# Redesigning an antibody against a DUF1905 protein

The target is a DUF1905 domain-containing protein from Micrococcales: MSIQTGPTDWQFTGAIGVDVKGDVWSCVEVPGSVEAFGTGRSVKVVATVDDQPWTGGLMPTGTGGHMLSVSAKLRKRLGKEIGDEVTVRITERLT

The starting antibody Fv, numbered sequentially along each chain, is: VH: QVQLVQSGAEVKKPGASVKVSCKAFGYTFTLGSMHWVRQAPGQGLEWVGWINANKGKTNYAQKFQGRVTMTRDTSISTAYMELSRLRSDDTAVYYCARLDHDEPFSAIWGQGTMVTVSS VL: DIQMTQSPSSVSASVGDRVTIACRASESVYYLVNWYQQRPGKAPQLLIYATDFLQSGVPSRFSGSGSGTDFTLTINSLQPEDFATYYCQQTDGKVDTFGGGTKLEIK

Predicted starting complex, target first:
């Protein structure tokens, strides 16, 4: 059963750092996302990362999932770096 | 501001080597990878390879295996591409390019380095 | 290496037209196709990342779609600044590869 557009409540924890062909990106993998959203395409969402607001596109990883970008600005605000865990809460699917 | 500045144009004879530099400004050089792309006059884009700036790991297009070497010097935030045993069909503009991992993904390109191979 | 076949190689169009450019991969590249715009004498500029994710600052008249082996770039309501050469690129394989390019010319 896939998450439809509109309000939702989906929370997970994950470490910052996604290996994309040997290059580590400052992103968090979204576990089970293709099954959850019913698509491998980018999906725009409203979320929080460690209770900080986040809105944007979840991007394909290339290995059958999605990832959420944790910008340098957000990492500085959180006091976190690649390797650290964050809690992501997705509250709305926009596309 | 993020910027990639490449070394100047080169004129080489067949059989020689060329080494192009790409100096990075405005971001942490060891985060991410540097790509090299070339374009012969009037032709399309051709990917040459990439180097991980932190670990130095490389991956080259099959066409260039054995003739290209990519290196970097992290102390001066500079990547290098050396192409050996040059021939006339290596005449091209050589670009370095980087994806910006900190924003919705963007590509930053150097200004290009013209390498001319002629007898 | 995965081959990207881009068509057409050139297209003539007028300001206000809709143009669609196609790119076909020799094997599945999932959703990992980028699109670039290049003006004469300039470095390429990224327009679209991962099939349909518009780069910051790219006008909404640009859109991408596709999956697997078949991808398109659509430019809706062409503007004078859109006349350039466009390239697709797959980034799924070990080696990235570009399509041959599509030159978009004013009619």
């Amino acid at each position: 059963m896939s998450i439809q557009t509109g309000p939702t409540d989906w929370q997970f924890t994950g470490a910052i750092g996604v290996d994309v062909k040997g290059d580590v990106w400052s992103c968090v993998e979204v576990p089970g996302s293709v099954e959850a959203f019913g698509t491998g395409r980018s999906v725009k969402v409203v979320a929080t990362v460690d209770d900080q607001p986040w809105t944007g596109g979840l991007m394909p990883t290339g290995t059958g999932g999605h990832m959420l970008s944790v910008s340098a600005k957000l990492r500085k605000r959180l006091g976190k770096e690649i390797g650290d865990e964050v809690t992501v809460r997705i509250t709305e699917r926009l596309t | 501001q993020v910027q990639l500045v490449q070394s100047g144009a080169e004129v080489k004879k067949p059989g020689a080597s060329v080494k192009v530099s790409c100096k990075a400004f405005g971001y942490t050089f060891t985060l991410g990878s540097m790509h090299w792309v070339r374009q012969a006059p009037g032709q399309g884009l051709e990917w040459v390879g990439w180097i991980n700036a932190n670990k130095g790991k490389t991956n080259y297009a099959q066409k260039f295996q054995g003739r290209v070497t990519m290196t970097r010097d992290t102390s001066i935030s500079t990547a290098y591409m050396e192409l050996s045993r040059l021939r006339s069909d290596d005449t091209a503009v050589y670009y370095c390019a980087r994806l910006d991992h900190d924003e919705p993904f963007s590509a930053i390109w150097g200004q290009g380095t013209m390498v001319t191979v002629s007898s | 290496d995965i081959q990207m076949t881009q068509s057409p190689s050139s297209v003539s169009a007028s300001v206000g037209d809709r143009v669609t450019i196609a790119c076909r991969a020799s094997e599945s590249v999932y959703y990992l196709v980028n699109w670039y715009q290049q003006r004469p004498g300039k470095a390429p500029q990224l327009l679209i990342y991962a099939t349909d994710f518009l780069q910051s600052g790219v006008p909404s008249r640009f859109s991408g779609s596709g999956s697997g082996t078949d991808f398109t770039l659509t430019i809706n309501s062409l503007q004078p600044e859109d006349f350039a050469t466009y390239y697709c690129q797959q980034t799924d394989g070990k080696v990235d590869t570009f399509g041959g390019g599509t030159k978009l010319e004013i009619k």

All structures and outcomes here are computed predictions about the interface, not measurements.

## The heavy-chain CDR3 and the light-chain loops

The first candidate is H:D102E + L:Y31F + L:G93P (H: and L: mark the antibody's heavy and light chains, and target residues have no prefix). Its predicted effect is to weaken binding greatly. In the starting design, H:D102 forms a salt bridge with R75, L:Y31 rests against G40, R41 and P60, and the L:G93 backbone hydrogen-bonds to K21. The candidate has no reliable pose to compare, and the starting design remains the parent sequence.

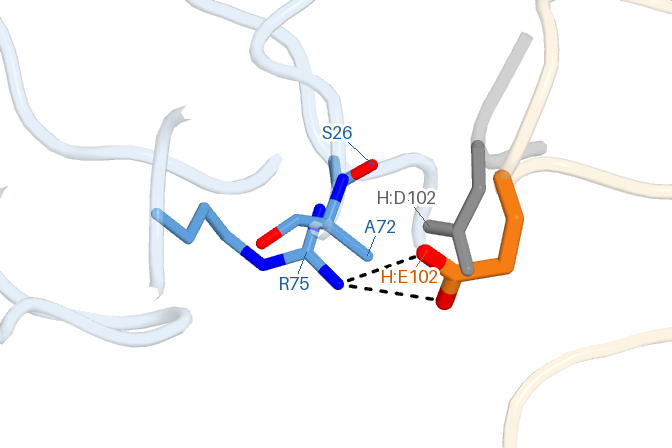
H:D102E near S26, A72 and R75, with the old side chain gray, the new one orange and target residues blue. The close-ups each come from a single predicted structure, whose polar contacts are dashed; the text goes by what most predictions agree on, which may be fewer bonds.

In the model, L:Y30R + L:T51D + L:D52M seems favorable to binding. The salt bridge to R41 passes from L:D52 to L:D51, which also hydrogen-bonds to the S42 backbone, while L:M52 lies against S42. L:R30 only grazes the target where the tyrosine covered G62 and G64. The pose shifts, and the L:V29 backbone gains a hydrogen bond to R41. The acid may be better placed at its new position, though no mutation is tested alone. This becomes the parent sequence.

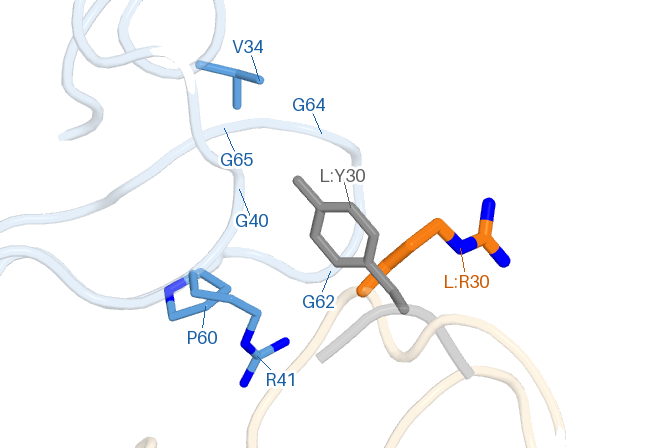
L:Y30R near R41, P60, G62 and G64.

The H:D102S + L:L32M + L:D51A + L:M52D candidate is predicted to engage the target far less strongly than the parent sequence. It removes the acids paired with R75 and R41 and alters a leucine touching W25. No dependable pose emerges, but restoring L:D52 apparently cannot offset the other mutations.

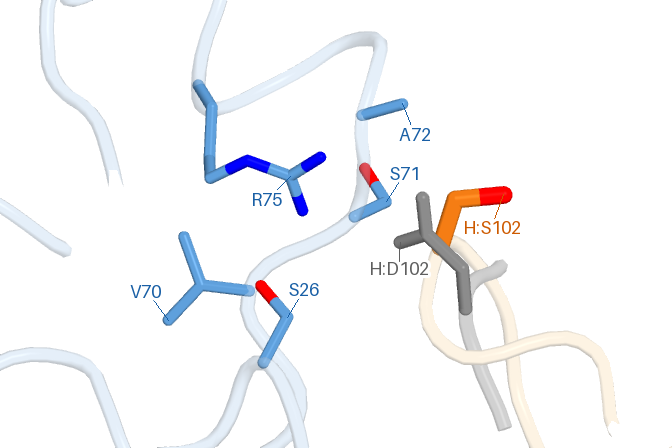
H:D102S near S26, A72 and R75.

H:S33T + H:D102T + L:G93S is expected to leave the antibody much less able to bind. H:T33 still skims D23, and L:S93 keeps the backbone bond to K21. H:T102, however, loses the R75 salt bridge and the hydrogen bonds to S26 and A72, and the shifted pose breaks the bond from L:V29 to R41. The missing charge is a plausible cause.

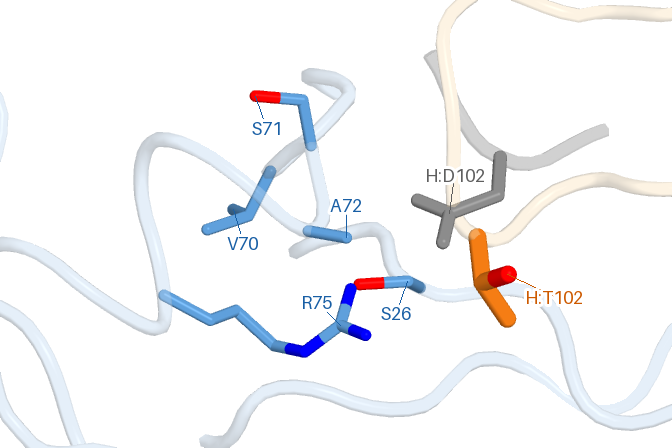
H:D102T near S26, S71, A72 and R75.

## Around target W25 and S42

Swap in H:F105R + L:R30I + L:F53V and the antibody ends up a much weaker predicted binder. The H:F105 ring lies against W25, whereas arginine finds no lasting partner. L:F53 covers S42, K44 and G57, while valine hardly reaches the latter two. L:I30 is as peripheral as the arginine it replaces, so lost aromatic packing is the likelier explanation.

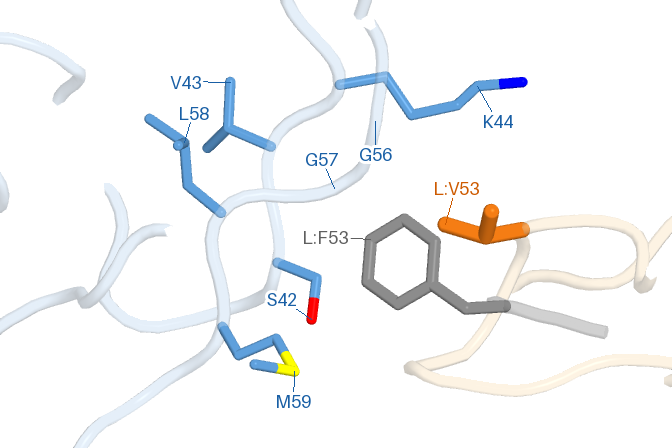
L:F53V near S42, K44 and G57.

What H:L99F + H:D102S + L:R30G + L:D51T does to modelled binding is weaken it sharply. H:L99 and L:R30 make little contact in the parent sequence, but the two aspartates hold R75, R41 and S42. Neutral side chains cannot form their salt bridges, which may explain the result, although the new pose is uncertain.

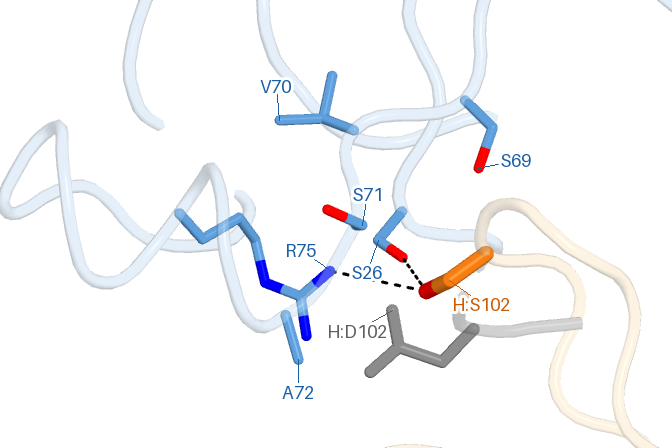
H:D102S near S26, S69, A72 and R75.

H:D102F + L:A50S + L:G93A appears highly unfavorable to predicted binding. A bulky, nonpolar ring replaces the acid facing R75. Also altered are L:A50, which touches M59 and bonds to S42 through its backbone, and L:G93 beside K21. The model cannot place this candidate reliably, so its contacts are unknown.

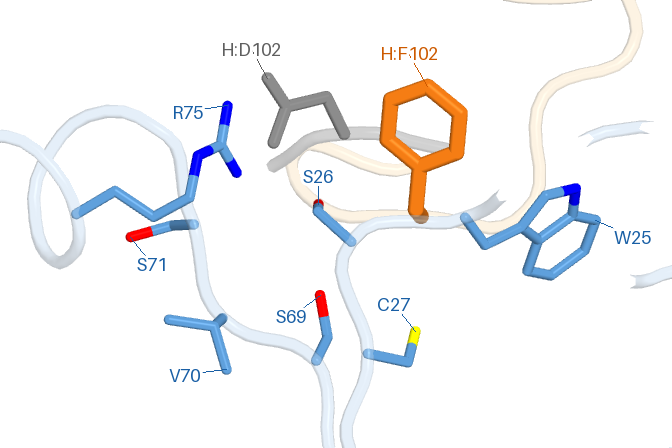
H:D102F near W25, S26, S71 and R75.

## The target loops at K21 and G62

The H:G32L + H:N52L + L:Y31A candidate is computed to hold the target far less tightly than the parent sequence. H:G32 sits near D23, H:N52 hydrogen-bonds to the G22 backbone, and L:Y31 spans V20, K21 and P60 through G62. Leucine has no polar side-chain group and alanine covers little surface. Either could matter, but there is no trustworthy pose to check.

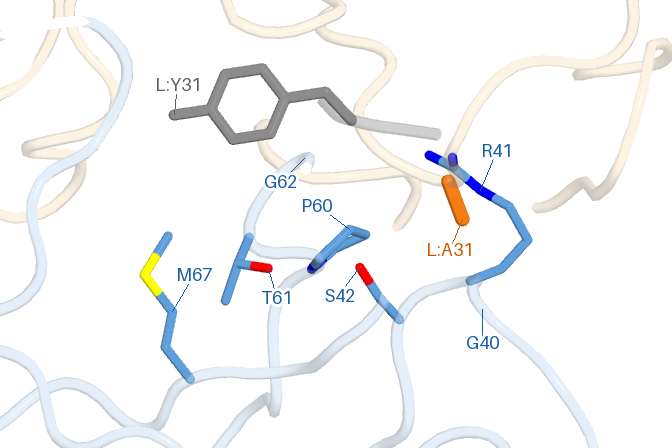
L:Y31A laid onto the earlier design's pose, near R41, P60, T61 and G62.

H:S33K + L:L32I + L:F53L + L:D96T is predicted to leave the antibody less able to bind. H:K33 gains a salt bridge to D23, but L:T96 gives up the one to K21. L:I32 loses the W25 contact, and L:L53 keeps K44 and G57 but not S42. The bond from H:N52 to G22 also disappears. These losses seem to outweigh the new charge pair.

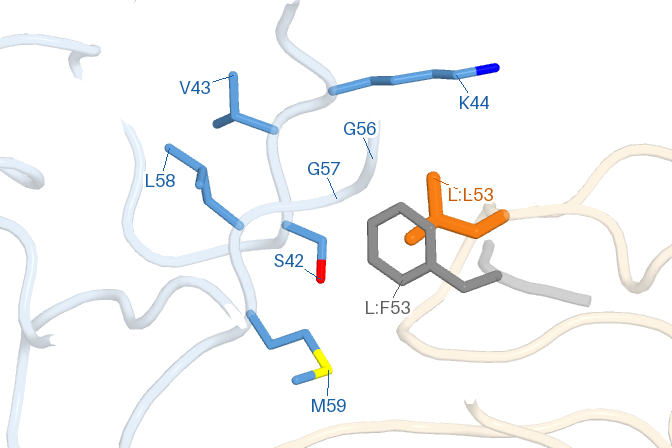
L:F53L near S42, K44 and G57.

Introduce H:S33N + H:H101F + L:V29E + L:Y31Q and predicted binding ends up far weaker. In the parent sequence, H:S33 brushes D23, H:H101 leans on W25, and both light-chain residues bond to R41 through their backbones. Losing the broad tyrosine ring may contribute, though no convincing pose emerges.

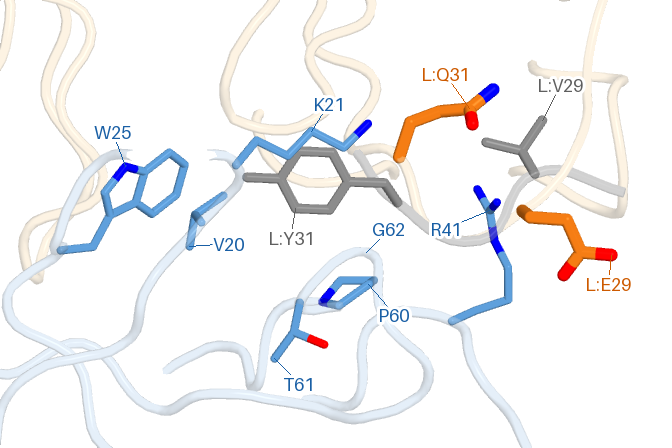
L:Y31Q + L:V29E near V20, K21, R41, P60 and G62.

## The heavy-chain loops and the interface rim

The computed effect of H:L31K + H:D102E + H:S106K is to strengthen binding. H:E102 lies against W25 and S26 and hydrogen-bonds to the S26 side chain and backbone, without the aspartate's R75 bridge. H:K31 just reaches D23, and H:K106, like the serine before it, has no steady partner. Elsewhere, H:D100 gains a salt bridge to K21 and H:E103 bonds to the A72 backbone, while H:H101 leaves W25.

H:D102E also appears in the unsuccessful first candidate, so the surrounding sequence evidently matters. All three mutations join the parent sequence.

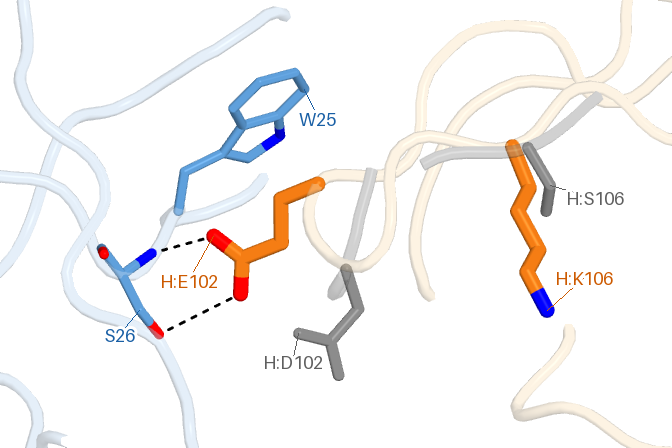
H:D102E + H:S106K with W25 and S26, the old binder laid onto the new pose.

H:K55A + L:R30E + L:Y31F + L:L32D looks very unfavorable to binding in the model. Of the replaced residues, only L:Y31 makes substantial contact, with V20, R41 and P60 through G62. Removing its hydroxyl or flanking it with acids could disturb the loop, but the pose is too uncertain to tell.

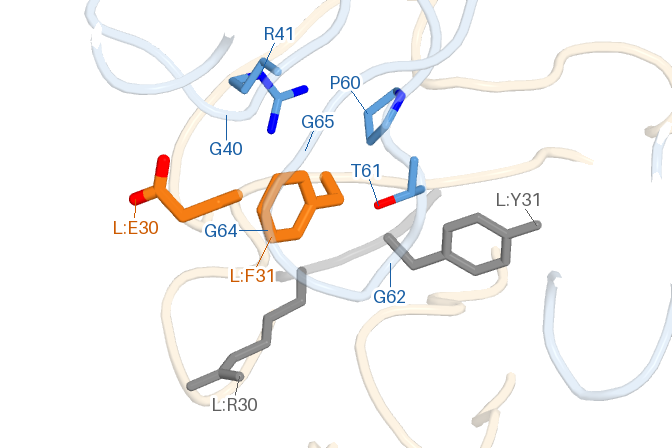
L:Y31F + L:R30E near R41, P60, T61 and G62.

The H:K55N + H:P104D + L:G93I + L:V95A candidate is predicted to engage the target more strongly than the parent sequence. Direct contacts do not explain this, since these positions touch the target faintly at most, before and after. Elsewhere, H:S33 and H:N52 gain hydrogen bonds to D23, while H:G32 loses its bond to D23 and H:D100 its bridge to K21. The benefit may be indirect. All four mutations carry forward.

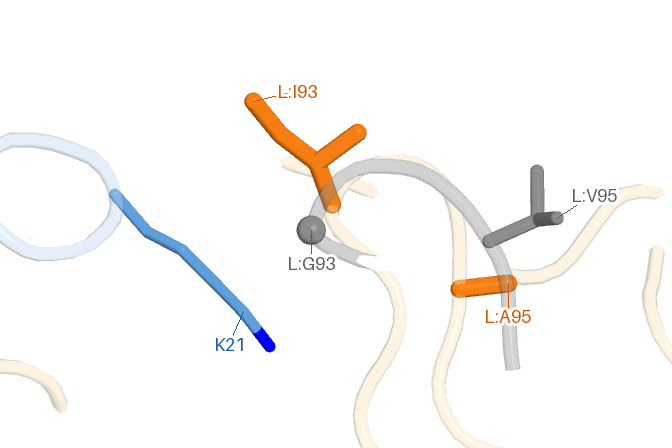
L:G93I + L:V95A with target K21.

H:G32H + H:H101F + L:D92L + L:I93W is expected to leave the antibody far less able to bind. H:F101 keeps W25 and adds M59, but lacks the histidine's hydrogen bond to the S26 backbone. H:H32 makes no steady contact, and neighboring H:S33 loses its backbone bond to D23. A backbone bond to K21 passes from L:D92 to L:W93, while L:L92 meets G62. The added packing may not repay the lost polar contacts.

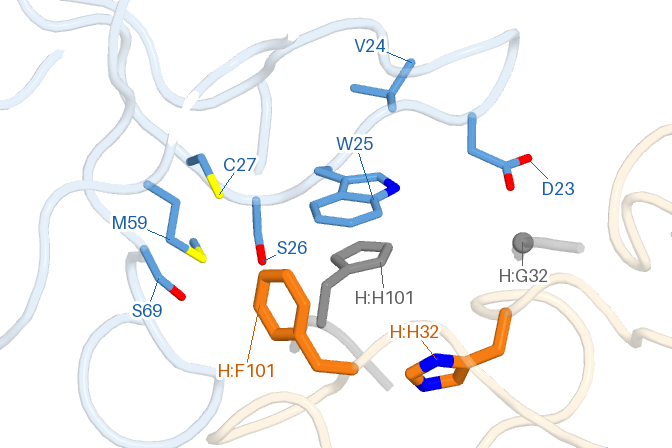
H:H101F + H:G32H near D23, W25, S26 and M59.

## The light chain at target R41

Swap in H:N52Y + H:H101M + L:Y31S + L:D51Q and the model gives a much weaker binder. The original side chains supply hydrogen bonds to G22, D23 and S26, packing against K21, W25, T61 and G62, and the R41 salt bridge. With so much altered and no reliable pose, no single mutation can be blamed.

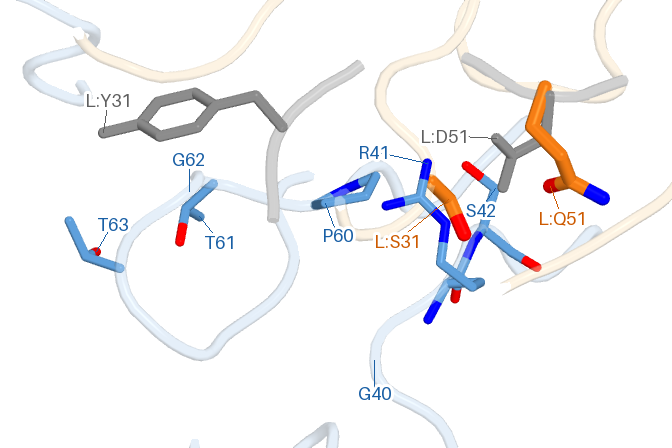
L:Y31S + L:D51Q laid onto the earlier design's pose, near R41, S42, T61 and G62.

What H:E103Q + L:Y31V + L:L32F does to predicted binding is weaken it. L:V31 keeps the backbone bond to R41 but loses the tyrosine's packing against K21, T61 and G62. L:F32 adds M59 and P60 to the W25 contact, H:Q103 loses a glancing touch on A72, and L:T91 no longer bonds to K21. The new ring apparently does not compensate, and the parent sequence stands.

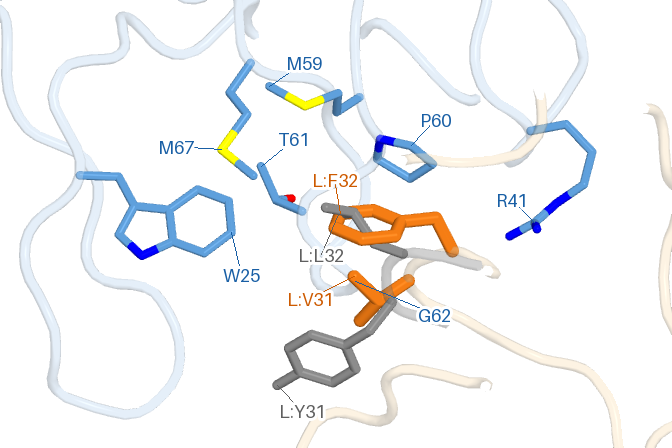
L:Y31V + L:L32F near W25, R41, M59, P60 and G62.

## The whole interface

The best design combines L:Y30R + L:T51D + L:D52M, H:L31K + H:D102E + H:S106K, and H:K55N + H:P104D + L:G93I + L:V95A. It has a confidently modelled interface and is predicted to bind far better than the starting design.

Its sequence is: VH: QVQLVQSGAEVKKPGASVKVSCKAFGYTFTKGSMHWVRQAPGQGLEWVGWINANNGKTNYAQKFQGRVTMTRDTSISTAYMELSRLRSDDTAVYYCARLDHEEDFKAIWGQGTMVTVSS VL: DIQMTQSPSSVSASVGDRVTIACRASESVRYLVNWYQQRPGKAPQLLIYADMFLQSGVPSRFSGSGSGTDFTLTINSLQPEDFATYYCQQTDIKADTFGGGTKLEIK

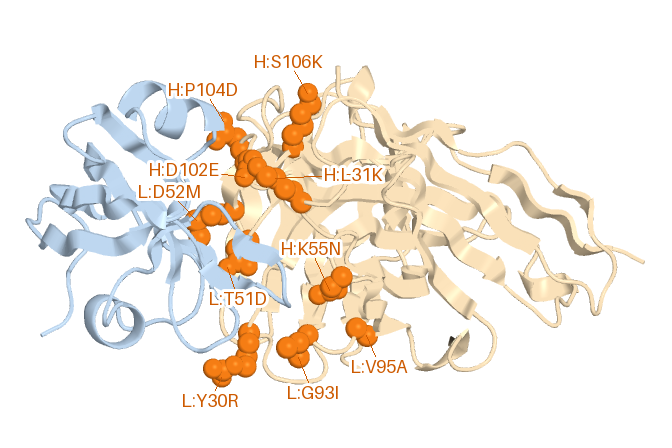
The final complex, with the target pale blue, the binder pale orange and side chains that differ from the start as orange spheres.

Because mutations always come in groups, preferences at single positions are inferences. The predictions favor acids facing the target's basic residues: L:D51 at R41, L:D96 at K21, and H:D102 or H:E102 near S26 and R75. In the final design, the glutamate does form the R75 salt bridge.

They also favor aromatic rings that cover the target's surface: L:Y31 across K21, T61 and G62, L:F53 over S42, K44 and G57, and H:F105 against W25 and M59. Polar side chains complete the fit, with H:S33 and H:N52 bonding to D23, and H:H101 both touching W25 and bonding to S26.

The mutations to avoid, by these predictions, are those that neutralize the acids, replace the rings or strip out those hydrogen bonds. Positions with little direct contact, such as H:31, H:55, H:104, H:106 and L:95, appear to offer more room for change.